Interviewer: A glutamate on a target loop meets two arginines and a tyrosine from the starting nanobody. It belongs to a DUF4156 domain-containing protein from Polaromonas, and these are the two chains.

Target: MAGLAALLSACVAPGSQLESPPQTVQLDGHAYRVEQITASTWSAQAPRHLPDGPQKKANLVRAIEKASSCKVTDSSYGAGGVALNAQVDCGSRLKN

Starting nanobody: QVQLQESGGGLEQAGDSLRLSCAASGLTVSYYDMGWFRQAPGKEREFVAYIDWSGDSTYYTNSVKGRFTISRDNAKNTVYLQMNSLKPEDTAVYYCARYRIGGDYSDESNVRYWGQGTQVTVSS

Backbone model:
């Protein structure tokens, strides 16, 4: 029975980031930041200089869907349309 | 553990300058919007300054505009508050803050991590 060297994973990876890092999603030439909050809850942030409007709001949804590989089912926008908090569905199991 | 450690507070005279530092561990400051809040004795904690994750946008409360500057050094994983033309009204405990992604910068309920605070006292 070979190598049960499973104890070698004790060290934290290099860098000072203990939480899952935010992801960056490029949409329409702009970097959107995306973060998983819980198993089904995500947040996204647009660049603050972008004008408020339907394209920015749509890209916030797209950023979460792209980063999570899940579908946004419920969402709420923050002040100025800069941010989105969302629930996602990561693939229903219809036979459940 | 995520930790924000402020330093640089102290006793100053009105008109003096002071730079506060906030060194982060367990998080990378360039991933997040960061800010400073302050709490004077007997008052609620109030927003002071904000810098977005890209460094392109900064915001300040009206009473400090033109006097205070927020900045960061990503290589040192540190956020700064340069405080010029200090007034006795600036006397407070100053807190470094890391925001949740996508919050209103002036609303402290959107702060995910706080520093322990550093005292700034300005005498007339």
């Amino acid at each position: 029975m070979a190598g049960l060297a499973a104890l070698l994973s004790a060290c934290v990876a290099p860098g000072s980031q203990l939480e899952s890092p935010p992801q960056t999603v490029q949409l329409d030439g702009h970097a959107y930041r995306v973060e998983q909050i819980t198993a089904s809850t995500w947040s996204a942030q647009a660049p603050r200089h972008l004008p408020d409007g339907p394209q920015k709001k749509a890209n916030l949804v797209r950023a979460i869907e792209k980063a999570s590989s899940c579908k946004v089912t419920d969402s709420s926008y923050g002040a100025g349309g800069v941010a989105l908090n969302a629930q996602v569905d990561c693939g229903s199991r219809l036979k459940n | 553990q995520v930790q924000l450690q402020e330093s640089g507070g102290g006793l100053e005279q009105a008109g003096d300058s002071l730079r506060l530092s906030c060194a982060a561990s367990g998080l990378t400051v360039s991933y997040y919007d960061m800010g400073w809040f302050r709490q004077a004795p007997g008052k609620e904690r109030e927003f002071v300054a904000y810098i977005d994750w890209s460094g392109d946008s900064t915001y300040y409360t009206n009473s400090v505009k033109g006097r205070f500057t927020i900045s960061r050094d990503n290589a040192k994983n540190t956020v700064y508050l340069q405080m010029n033309s200090l007034k006795p009204e600036d006397t407070a405990v100053y807190y470094c803050a890391r925001y949740r992604i996508g919050g209103d910068y002036s609303d402290e309920s959107n702060v995910r991590y706080w520093g322990q605070g550093t005292q700034v006292t300005v005498s007339s």

Designer: That is the target's Glu19, paired with the binder's Arg98, Arg112 and Tyr113, numbering sequentially along each chain. Nearby lie the target's Pro21 and Pro22, strands carrying Arg33, Glu35 and Gln45, and a loop bearing Arg48. All structures and outcomes here are computed predictions, plausible but untested by experiment.

Interviewer: We begin with Y31I+Y105L. In CDR1, Tyr31 rests against the target's Gln17, Pro21 and Pro22, while Tyr105 in CDR3 only grazes Arg48. What happens?

Designer: Predicted binding is weaker, and the variant has no reliable pose. Aromatic rings sit well against prolines, so losing Tyr31 may matter, but the two substitutions can't be separated.

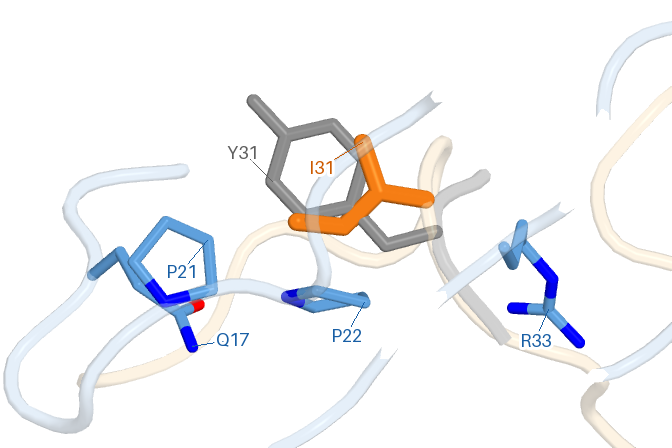
Y31I near the target's Gln17, Pro21, Pro22 and Arg33, with the old side chain gray, the new one orange and target residues blue. These views use one predicted model apiece and draw its polar contacts as dashes; the description keeps to bonds found in a majority of the models.

Interviewer: And Y32G? This CDR1 tyrosine hydrogen-bonds to the target's Gln17 and lies against Pro22.

Designer: Predicted affinity falls, with the binder's placement left uncertain. Glycine has no side chain to cover the proline and probably loosens the loop too.

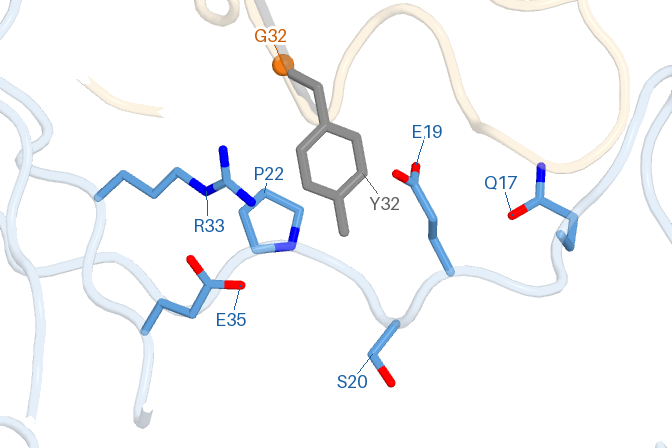
Y32G with the target's Gln17, Glu19, Pro22 and Glu35.

Interviewer: Next door, Asp33 forms a salt bridge with the target's Arg48 and a hydrogen bond with Gln45. What does D33N do?

Designer: The modelled interaction gets much weaker, and no trustworthy pose emerges. Asparagine keeps roughly the same shape but is neutral, which suggests that the negative charge matters here.

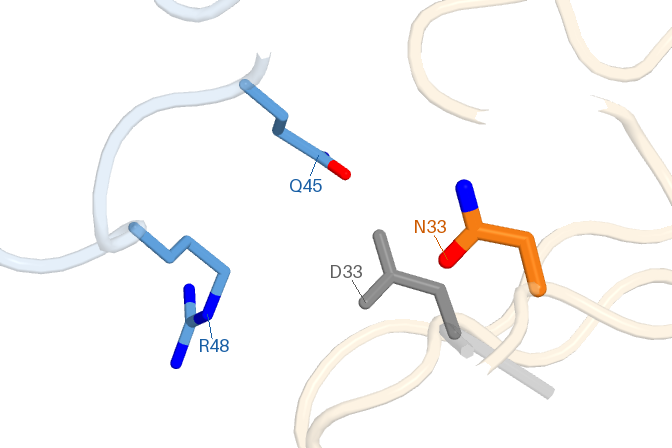
D33N beside the target's Gln45 and Arg48.

Interviewer: Y59W changes a CDR2 tyrosine that just brushes the target's Arg48.

Designer: Predicted binding is about the same, so the starting design remains the current lead. Tryptophan does lie against Arg48, but that extra contact apparently adds little.

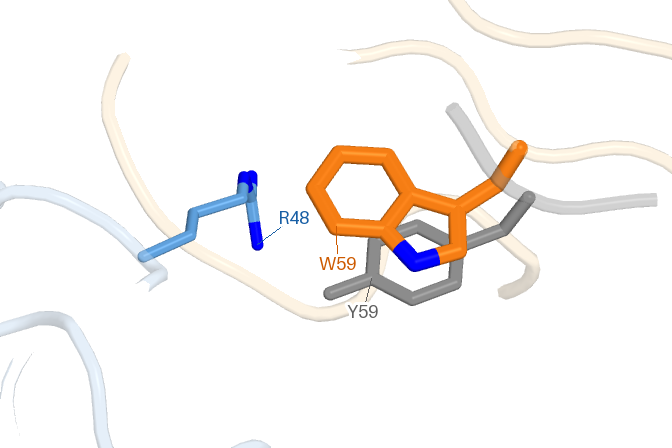
Y59W next to the target's Arg48.

Interviewer: What about I101V? In CDR3, Ile101 contacts the target's Pro22, Arg33, Glu35 and Gln45.

Designer: Predicted affinity rises, making this the current lead. Val101 keeps the first three contacts, trades Gln45 for Ser43 and Ala44, and makes a backbone hydrogen bond to Glu35. The shorter side chain may let the loop settle closer to the strands. Elsewhere, the binder's Thr28 and Asn77 reach the target's Gly15, while Tyr31 leaves Pro22.

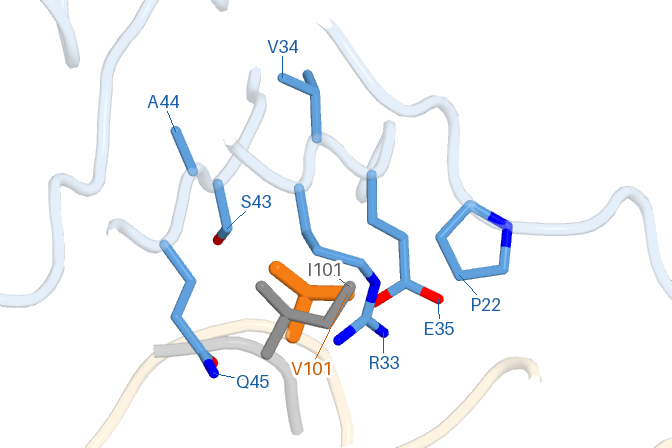
I101V among the target's Pro22, Arg33, Glu35, Ser43, Ala44 and Gln45.

Interviewer: Now G26H+Y32W, both in CDR1. Gly26 shares a backbone hydrogen bond with the target's Leu18, and Tyr32 still meets Gln17 and Pro22.

Designer: The modelled interaction gets stronger, and both are carried forward. His26 leans on Gln17, and its backbone bond goes to Glu19. Trp32 spreads across Glu19, Pro21, Pro22 and Glu35. The binder's Val2 and Leu27 also meet Glu19, and Val101 regains Gln45, though Leu27 and Thr28 lose their hydrogen bonds to target residues 15 to 17. The broader ring plausibly suits the prolines, but either substitution could account for the gain.

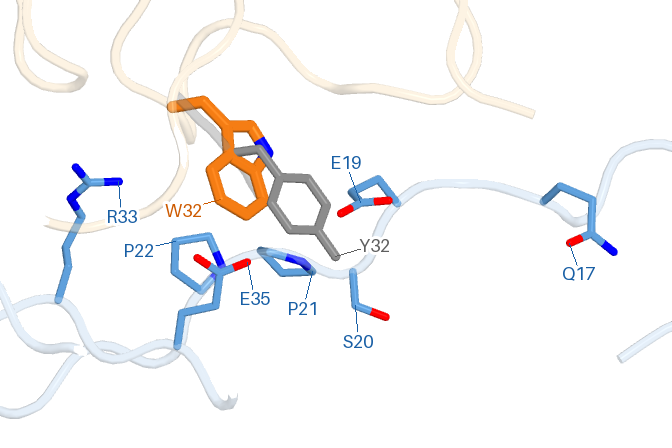
Y32W with the target's Gln17, Glu19, Pro21, Pro22 and Glu35.

Interviewer: In the current lead, Asp33 forms salt bridges with the target's Arg33 and Arg48, and still bonds to Gln45. How does D33L fare?

Designer: Predicted binding is far weaker, without a dependable pose. Leucine offers neither charge nor hydrogen bonding. Like the asparagine result, this points to an acid being preferred near those arginines.

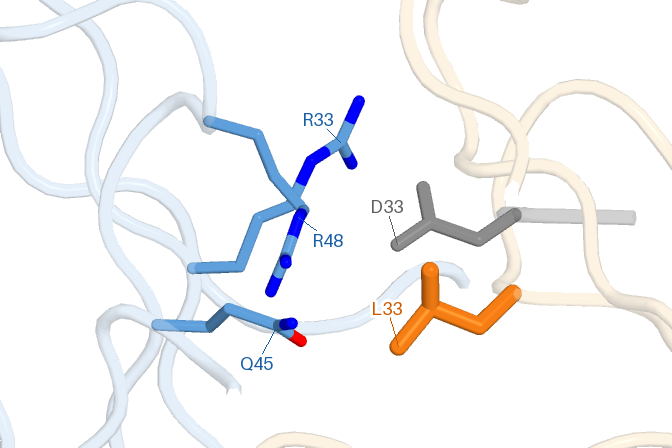
D33L near the target's Arg33, Gln45 and Arg48.

Interviewer: R100V replaces a CDR3 arginine that makes only glancing contact with the target's Glu35 and Ile37.

Designer: Predicted binding is stronger, so Val100 joins the current lead. It nestles against Ile37, a likely match of two hydrophobic side chains. The binder's Arg98 gains a salt bridge with Glu35, Val101 a backbone hydrogen bond to Ser43, and Tyr31 returns to Pro22. In exchange, Trp32 leaves Glu19, and Asp33 lets go of the target's Arg33 and Gln45.

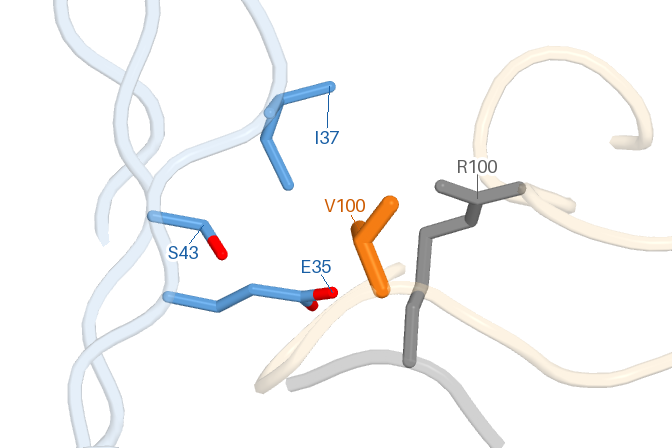
R100V with the target's Glu35, Ile37 and Ser43.

Interviewer: Then L27P+D104N. Leu27 in CDR1 lies against the target's Glu19, and Asp104 in CDR3 hardly reaches Ala79.

Designer: Predicted affinity falls sharply, and the pose is unresolved. Proline might distort the backbone beside His26's bond to Glu19, though the lost charge at 104 could contribute.

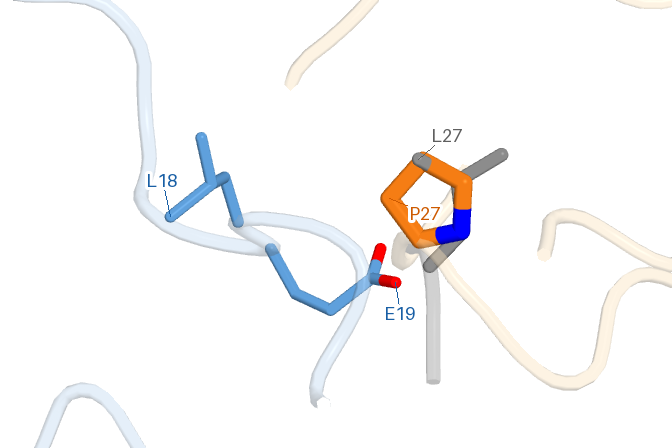
L27P beside the target's Leu18 and Glu19.

Interviewer: What of W32P+D52P? Trp32 covers the target's Pro21, Pro22 and Glu35, and Asp52 in CDR2 forms a salt bridge with Arg48.

Designer: The modelled interaction gets far weaker, with no convincing arrangement of the chains. A large ring and a charge pair go at once, and each proline restricts its loop, so the cause can't be pinned down.

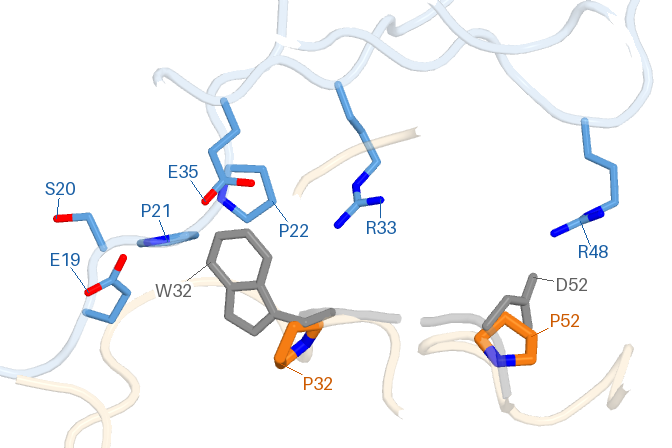
W32P+D52P laid onto the earlier design's pose, with the target's Pro21, Pro22, Glu35 and Arg48.

Interviewer: L27M changes only the leucine resting on the target's Glu19.

Designer: Predicted binding is weaker. Methionine merely skims Leu18 and Glu19. The binder's Tyr31 loses Pro22, Arg98 loses Glu35 and Val100 loses Ile37, although Trp32 picks up Glu19, Asp33 finds Gln45 and Tyr50 settles against Arg48. Leucine's branched shape may seat the loop better than a flexible chain does.

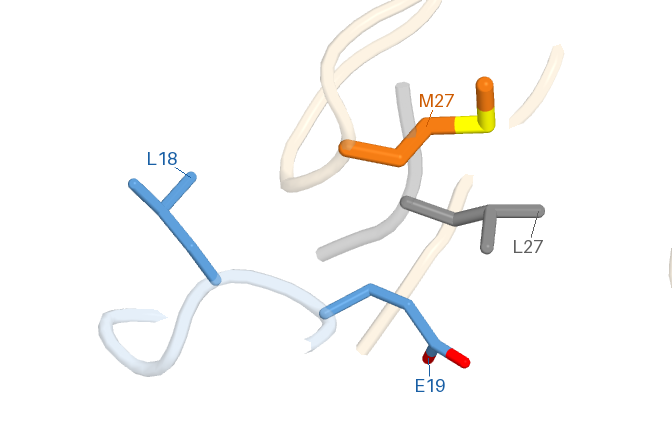
L27M near the target's Leu18 and Glu19.

Interviewer: And W32Q+S57N? Trp32 has its contacts with the target's prolines and Glu35, while Ser57 in CDR2 is at the fringe of Arg48.

Designer: There is a steep fall in predicted affinity, and the binder can't be placed with confidence. Glutamine probably covers the prolines poorly, but Asn57 isn't tested alone.

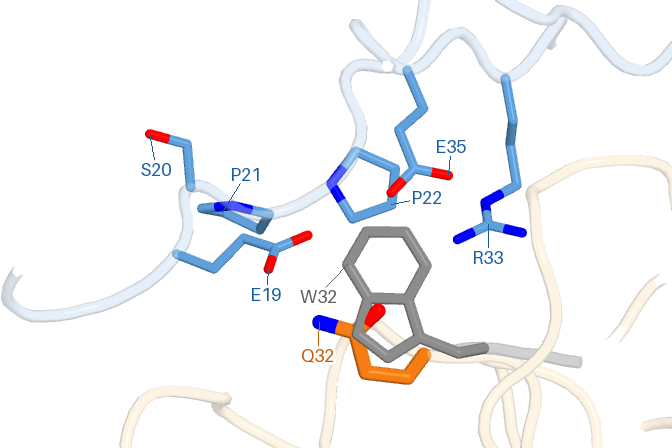
W32Q with the target's Pro21, Pro22 and Glu35.

Interviewer: S57R+Y113H changes that same serine near the target's Arg48, plus the CDR3 tyrosine that touches and hydrogen-bonds to Glu19.

Designer: Predicted affinity rises, and the pair enters the current lead. Arg57 lies against Arg48 despite their like charges, while His113 has little contact with Glu19. Arginines can stack their flat ends, but these contacts don't clearly explain the gain or show which substitution supplies it.

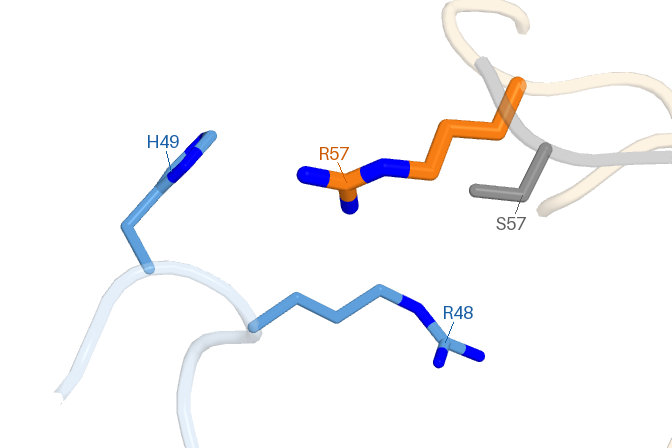
S57R beside the target's Arg48 and His49.

Interviewer: How about W32R+W53Q? Trp32 sits on the target's prolines and Glu35, and Trp53 in CDR2 sits on the target's Arg33.

Designer: Predicted binding is much weaker. Arg32 makes a salt bridge with Glu19, bonds to the Ser20 backbone and keeps Pro22, and the binder's Asp33 pairs with the target's Arg33 again. Gln53, however, scarcely touches that arginine. The new polar contacts seemingly can't make up for losing two broad rings.

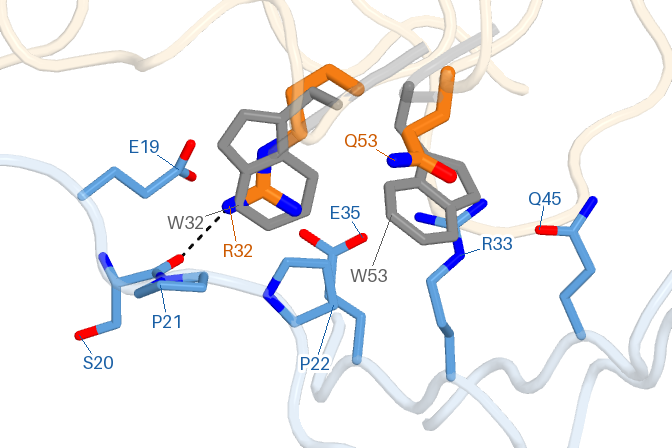
W32R+W53Q with the target's Glu19, Ser20, Pro22 and Arg33.

Interviewer: Y50F removes the hydroxyl from a CDR2 tyrosine that hydrogen-bonds to the target's Arg48.

Designer: The modelled interaction is essentially unchanged, and the current lead keeps Tyr50. Phenylalanine makes no lasting contact with the target, so that hydrogen bond appears dispensable.

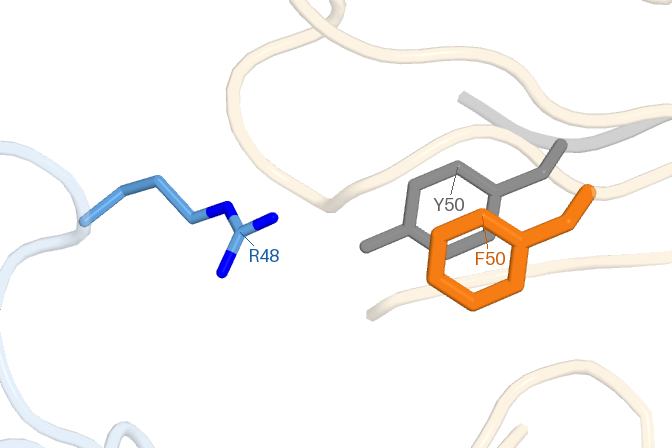
Y50F near the target's Arg48.

Interviewer: Now W53S+H113Y. Trp53 rests on the target's Arg33, and His113 only brushes Glu19.

Designer: Predicted affinity falls a long way. Tyr113 recovers its contact and hydrogen bond with Glu19, and Asp33 pairs with Arg48, but Ser53 all but loses the target's Arg33, and Tyr31 slips off Pro22. I suspect the missing ring, since aromatics stack well on arginine and both variants lacking Trp53 do badly. Each has another substitution, though, so that remains an inference.

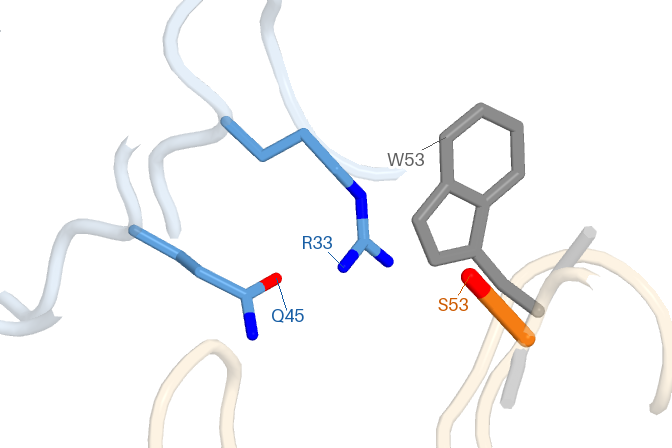
W53S with the target's Arg33 and Gln45.

Interviewer: And L27H, at the leucine against the target's Glu19?

Designer: The modelled interaction gets much weaker, even though histidine hydrogen-bonds to Glu19. Taken with the methionine and proline variants, this suggests that leucine's fit counts for more than a polar bond.

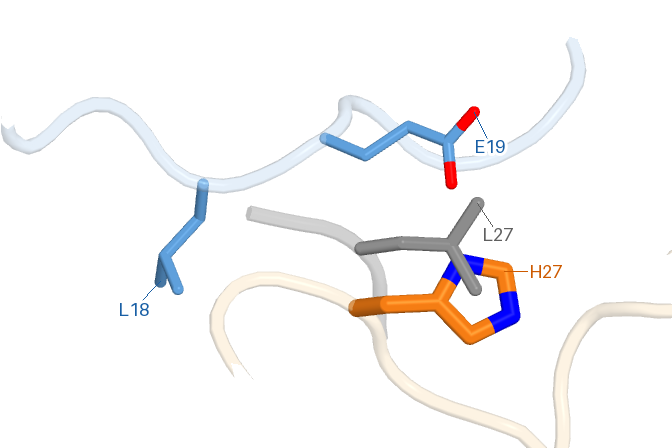
L27H beside the target's Leu18 and Glu19.

Interviewer: Which design comes out best overall?

Designer: The one carrying G26H+Y32W+S57R+R100V+I101V+Y113H. Its predicted binding is far stronger than the starting design's, and its interface is modelled with confidence.

Final nanobody: QVQLQESGGGLEQAGDSLRLSCAASHLTVSYWDMGWFRQAPGKEREFVAYIDWSGDRTYYTNSVKGRFTISRDNAKNTVYLQMNSLKPEDTAVYYCARYVVGGDYSDESNVRHWGQGTQVTVSS

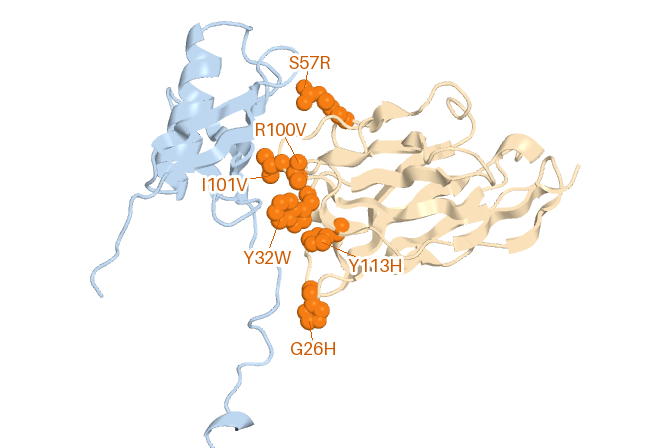
The final complex, with the target pale blue, the binder pale orange and the side chains that differ from the start as orange spheres.

Interviewer: So what does this target want from a binder?

Designer: The predictions favor aromatic rings at binder positions 31 and 32 over the target's Pro21 and Pro22, and probably tryptophan at 53 against its Arg33. They favor valines at 100 and 101, one meeting Ile37 and the other lying close enough to the strands for backbone hydrogen bonds. The binder's Arg98 and Arg112 both pair with the target's Glu19 and Glu35, though no round tests them. Around Glu19, His26 supplies a backbone bond and leucine does best at 27.

Position 33 favors aspartate, even though it has no steady target contact in the final model. Near the target's Arg48 there is latitude at 50 and 59, and Arg57 is accommodated. The predictions argue against neutralizing Asp33, placing proline at the CDR positions tried, or trading well-fitted rings and Leu27 for polar side chains, even when those make new hydrogen bonds or salt bridges.